# A minibinder against Candida albicans ATG10

The binder covers a surface of helices and flanking loops on the ubiquitin-like-conjugating enzyme ATG10 from Candida albicans. Much of this patch is nonpolar, with polar and charged side chains among the hydrophobic ones.

Target sequence: MITNQQFNDNIEEFISIMLANLKLKGTDFEFSVNNNYVNKWNIDKMYSFVSVSVKQLRIDFTISFDDLYGVPLLNMRLYDNDTFLTSPMAQRTLAVGICRVDLHNHHLLQQPWLQVHPCETLQTIDSHLKNTPTCKYNSVIQYLCCWFGLYGLPSIFPQFSVRPNIYINNVQSCKIK

Starting design: MTKEQLELLKAQFDFLYTFLADEYDEELVEKTMEFAIDVFLKNFPGVDKEEVREKMREYIEKELKQ

Predicted structure:
């Protein structure tokens, strides 16, 4: 579990790491990042925005933080040939159904966005990180990476993954514990 | 287990392991695979755990032990 302040302090670095490692697996197609930014909604609330395209599909998503539950939130808009997909159409487009998506007013942007509801709790991430005490990134970045892998974009589109060869000639050492 | 379910598990494992490790570590790979499988089976309880484990070991052998 992380705090809103920890989220705010790390979300820009997390997005940079995520985008640097993200790839499309199982096809010769490439994706493109149309836009990305981190913005302040107000003094205490930050969010990221990312737009990616693969062929005729455009995926806009935001990552923000829910103070009440101490969890990141994924909101999304899907477009197929520039046609906005409603909740049922988006659910059918998503490959696995592990995450349920429903249309809600975005808790920051105040506009209709699909909200992704993770099926499992964040305590499993905390338990895993305690049992695998490696130090590639600070603990908040590691938490966000695990969250994103379990409940973020790859859990919705499994074709999105990271580079298949995971070895690293450690050009950057662990920075913090 | 469906093809889509297996691809999800592979993607989740890739993210979990890539961001935890700087280099190949057999013990960490095993712990991360088991964690990913445990989360997966909570979402898909009708899937046979040993079948999933076998498919993931094949994937890991092919992709990480090059």
């Amino acid at each position: 579990m992380i705090t809103n302040q920890q989220f705010n302090d790390n979300i820009e670095e997390f997005i940079s790491i995520m985008l640097a490692n993200l790839k499309l697996k199982g096809t010769d197609f490439e994706f493109s990042v149309n836009n990305n930014y981190v913005n302040k909604w107000n003094i205490d609330k930050m969010y990221s925005f990312v737009s990616v395209s693969v062929k005729q599909l455009r995926i806009d998503f935001t990552i923000s933080f829910d103070d009440l539950y101490g969890v990141p939130l994924l909101n999304m808009r899907l477009y197929d040939n520039d046609t906005f997909l409603t909740s049922p159409m988006a659910q059918r487009t998503l490959a696995v159904g592990i995450c349920r998506v429903d249309l809600h007013n975005h808790h920051l942007l105040q506009q209709p966005w699909l909200q992704v509801h993770p099926c499992e709790t964040l305590q499993t991430i905390d338990s895993h990180l305690k049992n695998t005490p490696t130090c590639k990134y600070n603990s908040v970045i590691q938490y966000l990476c695990c969250w994103f892998g379990l409940y973020g974009l790859p859990s919705i589109f499994p074709q999105f993954s990271v580079r298949p060869n995971i070895y690293i000639n450690n050009v950057q050492s662990c920075k913090i514990k | 287990m469906t093809k889509e379910q297996l691809e999800l598990l592979k993607a989740q494992f890739d993210f979990l392991y890539t961001f935890l490790a700087d280099e190949y570590d057999e013990e960490l790979v095993e712990k991360t695979m088991e964690f990913a499988i445990d989360v997966f089976l909570k979402n898909f309880p009708g899937v046979d755990k040993e079948e999933v484990r076998e498919k993931m070991r094949e994937y890991i052998e092919k992709e990480l032990k090059q």

The binder has 66 residues, so higher numbers always belong to the target. It meets ATG10 through its first two helices and adjoining loops. All structures are predictions, and effects on binding are computed from them rather than measured. Each trial modifies the best design so far and is compared with it.

## Trial 1: E7L/L16I

E7L/L16I is predicted to strengthen binding and is carried forward. In helix 1, E7 only grazes target K25 and P158, whereas L7 rests against P158 and Y167, nonpolar rings that suit leucine. I16 keeps the old leucine's partners, target C146 and L150. Better packing is a plausible cause, but neither substitution can be credited alone.

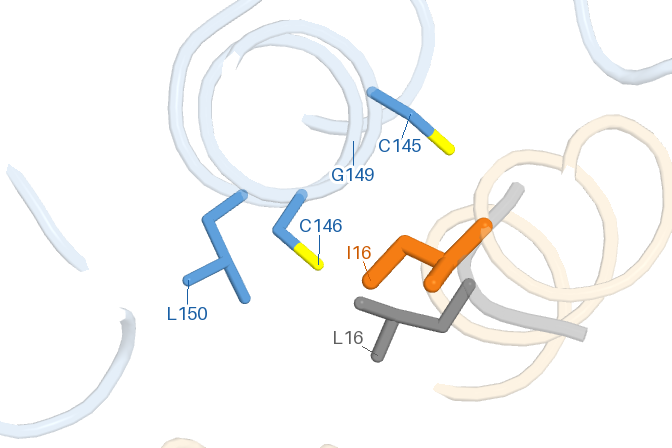
L16I near target C146, G149 and L150, with the old side chain gray, the new one orange and target residues blue. Dashes in these pictures mark polar contacts in a single prediction; a bond that most other predictions lack is treated as absent in the text.

## Trial 2: F15Y/T18K

With F15Y/T18K, predicted binding is weaker, and the pair is dropped. Both sit in helix 1. Y15 retains target F148, G149 and P154 and reaches F160 through V162. K18 adds backbone hydrogen bonds but approaches target K23, where repulsion between positive charges may outweigh the gains.

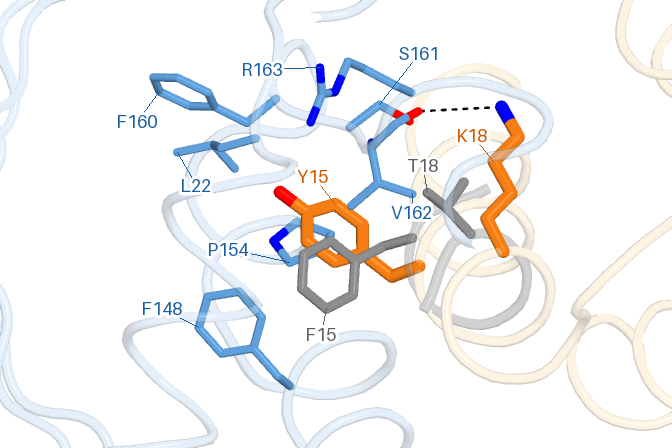
F15Y/T18K near target F148, P154, V162 and R163.

## Trial 3: L28Y/F35Y

L28Y/F35Y leaves predicted binding about the same and is not kept. These helix 2 tyrosines make new hydrogen bonds, Y28 to the target H128 backbone and Y35 to T124. However, the binder shifts, and position 35 loses target I125, C146 and L150. Polar gains may simply offset lost hydrophobic packing.

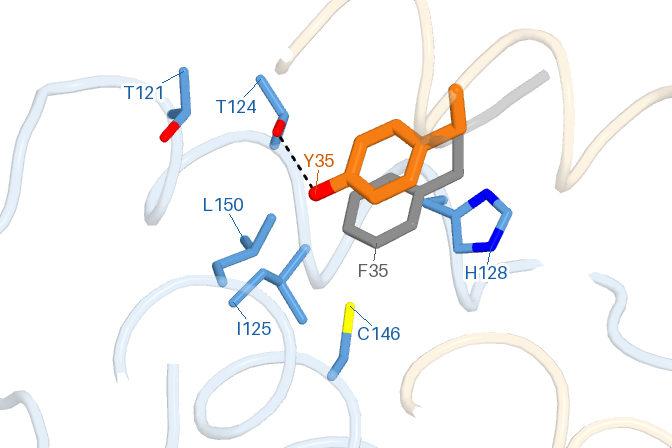
F35Y near target T124, I125, H128 and L150.

## Trial 4: L7D/A11S

Predicted binding is essentially unchanged by L7D/A11S, so neither is retained. In helix 1, D7 gives up leucine's packing against target P158 and Y167, while S11 forms hydrogen bonds to the backbone of P158 and F160. The effects may cancel.

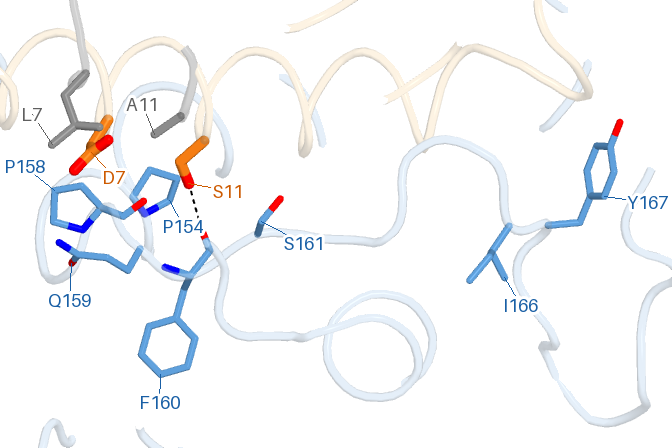
L7D/A11S near target P158, F160 and Y167.

## Trial 5: T18K

T18K alone makes little difference to predicted binding and is set aside. Lysine lies against target V162 as threonine does, although the binder moves. This suggests that the loss in trial 2 is not due to lysine alone.

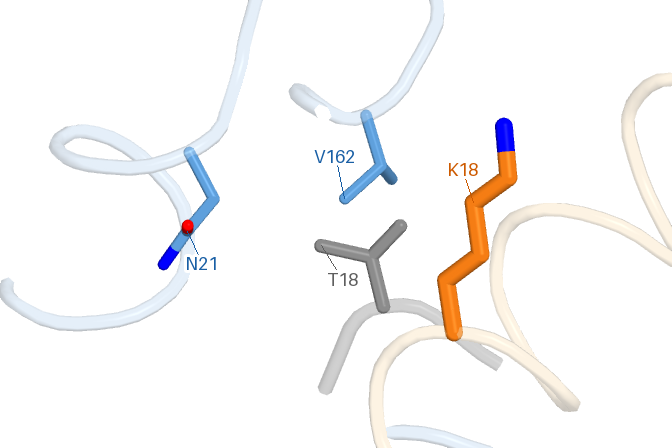
T18K near target N21 and V162.

## Trial 6: L8M/Q12H/K42N

L8M/Q12H/K42N is predicted to weaken binding greatly and is discarded. In helix 1, position 8 trades target S155 for P158, and the hydrogen bond from position 12 moves from the L150 backbone to that of G149. Position 42, in helix 2, makes little contact either way. The binder shifts and loses contacts elsewhere, but no single cause stands out.

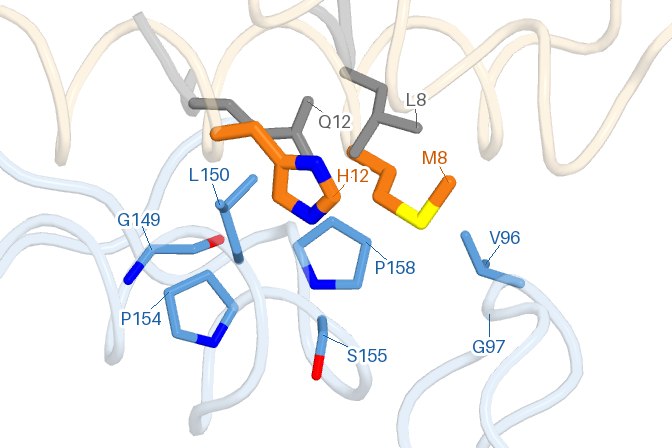
L8M/Q12H near target G149, L150, S155 and P158.

## Trial 7: F35S

Predicted binding is far weaker with F35S, so phenylalanine stays. Its ring spans target T124, I125, H128, C146 and L150, a surface that small, polar serine probably cannot cover. The variant cannot be placed reliably on the target, leaving its contacts unknown.

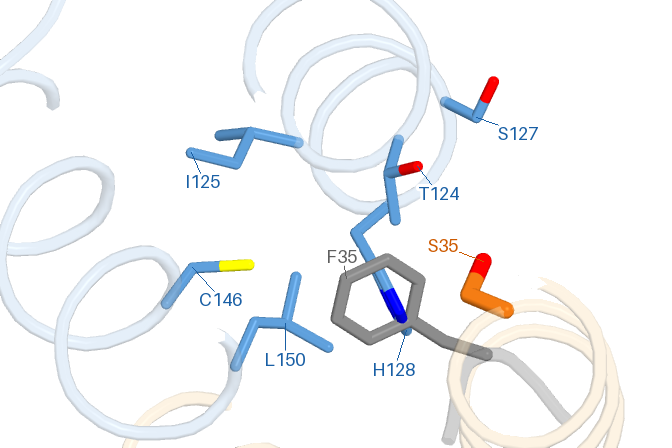
F35S with target T124, I125, H128, C146 and L150.

## Trial 8: F15Y/L20R/T32S

With F15Y/L20R/T32S, predicted binding is stronger, and all three are carried forward. In the loop after helix 1, L20 lies against target C135 and Q142. Its replacement, R20, forms hydrogen bonds with H128, T132, Q142 and the P133 backbone as the binder shifts. Y15 loses target M18 but adds C145, S161 and V162, while position 32 in helix 2 still only brushes H128. The hydrogen bonds and broader aromatic contact may both contribute.

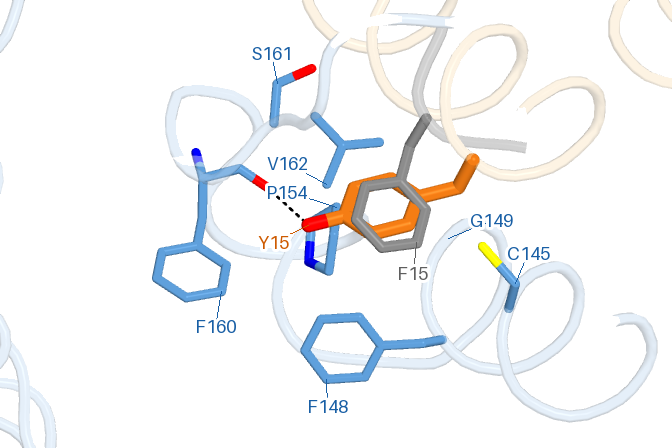
F15Y near target C145, F148, P154, S161 and V162.

## Trial 9: Q12L

Q12L is predicted to weaken binding and is dropped. Leucine keeps contact with target L150 and reaches I98, but cannot make glutamine's hydrogen bond to the L150 backbone. Binder F35 also loses L150, suggesting that a branched side chain here disturbs nearby packing.

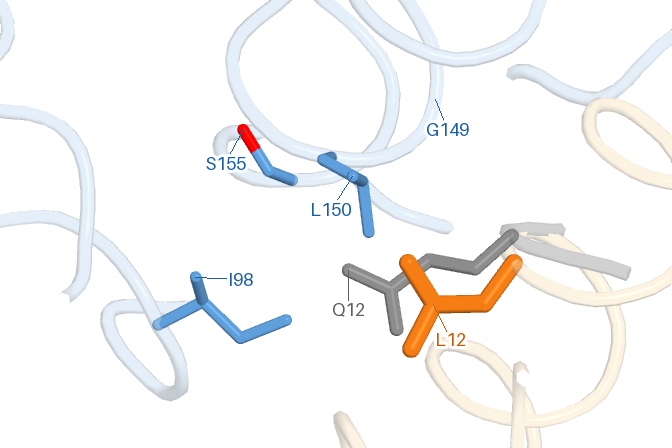
Q12L near target I98, G149 and L150.

## Trial 10: Q12A

Q12A is predicted to strengthen binding and joins the best design so far. Alanine also gives up the hydrogen bond while touching target L150, so that bond's loss alone is unlikely to explain trial 9. Binder L8 gains target I156, and R20 gains a hydrogen bond to the T132 backbone. A small side chain may let helix 1 settle better.

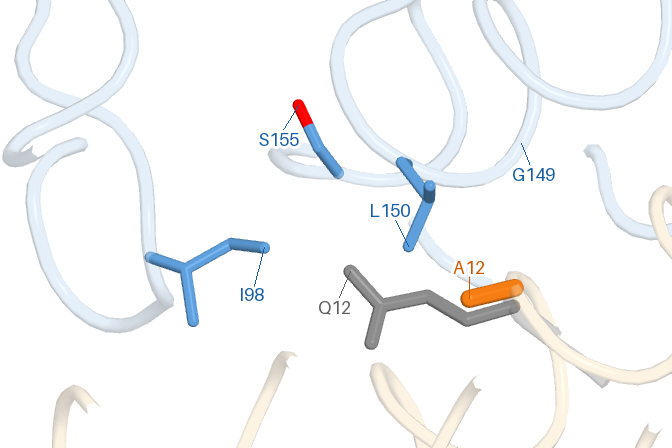
Q12A near target I98, G149 and L150.

## Trial 11: A11S/R20N/A36L

Predicted binding holds about level with A11S/R20N/A36L, which is not kept. N20 loses arginine's hydrogen bonds, but its backbone bonds to that of target K136, and it touches Q142 and C145. S11 bonds to the F160 backbone, while L36 in helix 2 scarcely reaches L150. The binder shifts, perhaps trading one set of contacts for a comparable one.

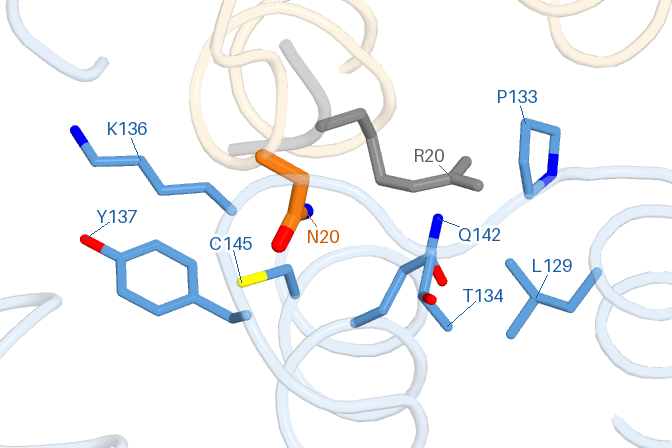
R20N near target K136, Q142 and C145.

## Trial 12: R20F

With R20F, predicted binding is weaker, so arginine stays. The ring lies against target L129, T132, Q142 and C146, but the hydrogen bonds to T132, T134 and Q142 disappear. Binder D22 also loses its salt bridge with target K136. The new packing apparently does not repay these polar losses.

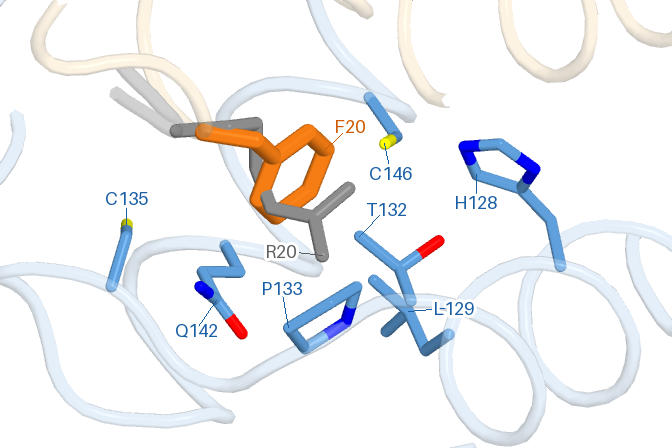
R20F near target L129, T132, Q142 and C146.

## Trial 13: T18S/R20K

T18S/R20K is predicted to weaken binding and is discarded. Lacking threonine's methyl group, S18 keeps target P164 but loses V162. K20 preserves the positive charge, yet touches only T134 and makes none of arginine's hydrogen bonds. Either loss, or the accompanying shift of the binder, could be responsible.

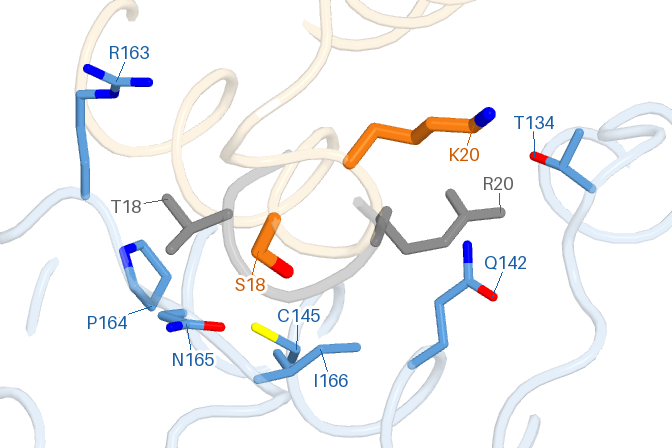
T18S/R20K near target T134, Q142 and P164.

## Trial 14: F19N/K31N/S32T

Predicted binding is much weaker with F19N/K31N/S32T, and none is retained. Binder loop residue F19 nestles among target I17, N21, Y137, C145 and V162, whereas N19 hardly meets the target in the shifted complex. In helix 2, N31 loosens contact with T132, and position 32 remains marginal. Losing the ring is the likeliest cause, though it is not tested alone.

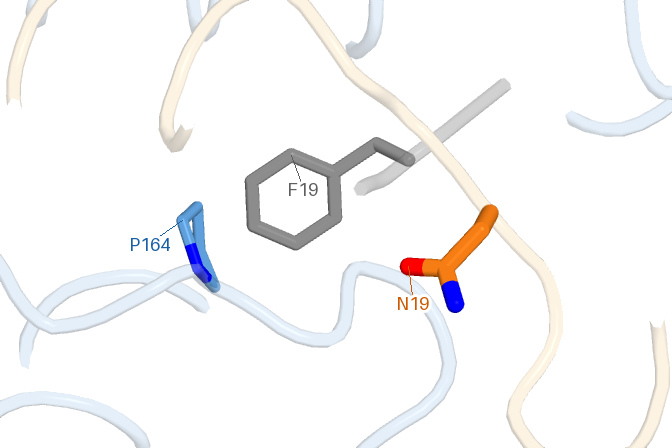
F19N near target P164, with the old binder laid onto the new pose.

## Trial 15: R20E

R20E has little effect on predicted binding and is not adopted. Glutamate rests against target C135 and Q142 without arginine's hydrogen bonds, so neither those bonds nor a positive charge appears essential. New contacts from binder L7 and K10 to target Y167 may compensate.

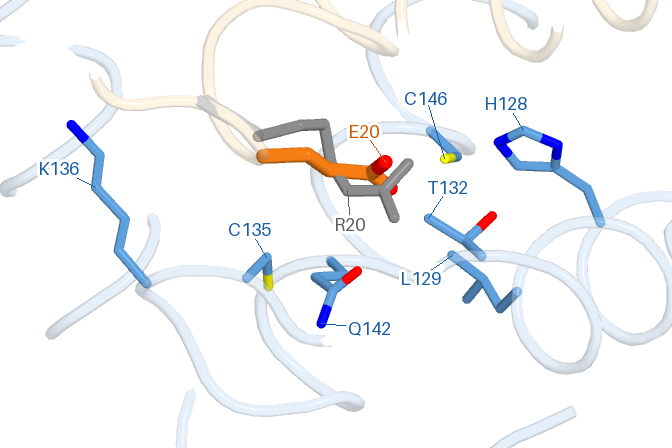
R20E near target T132, C135 and Q142.

## The final design

The best design overall comes from trial 10 and carries E7L/Q12A/F15Y/L16I/L20R/T32S. Its predicted binding is far stronger than that of the start, and its interface is modelled with confidence.

Final sequence: MTKEQLLLLKAAFDYIYTFRADEYDEELVEKSMEFAIDVFLKNFPGVDKEEVREKMREYIEKELKQ

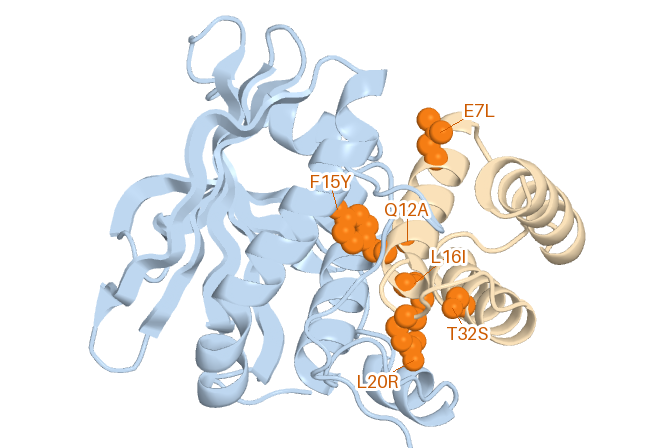
The final complex, with the target pale blue, the binder pale orange and side chains that differ from the start as orange spheres.

## What this target wants from a binder

The predictions favor aromatic residues at binder positions 15, 19 and 35. Y15 covers target F148, G149 and P154, F19 sits by Y137, C145 and V162, and F35 meets I125, H128 and L150. Aliphatic binder residues extend this surface, with L7 and L8 at target P158 and I16 at C146 and L150.

At binder position 12, the predictions favor small alanine over glutamine or leucine, the only gain traced to a single substitution. Position 20 suits arginine and tolerates glutamate or, alongside other changes, asparagine, all polar residues that reach target Q142.

The predictions argue against serine at binder position 35, leucine at 12 and phenylalanine at 20. F19N, Q12H and R20K also warrant caution, although each appears only in combination with other substitutions.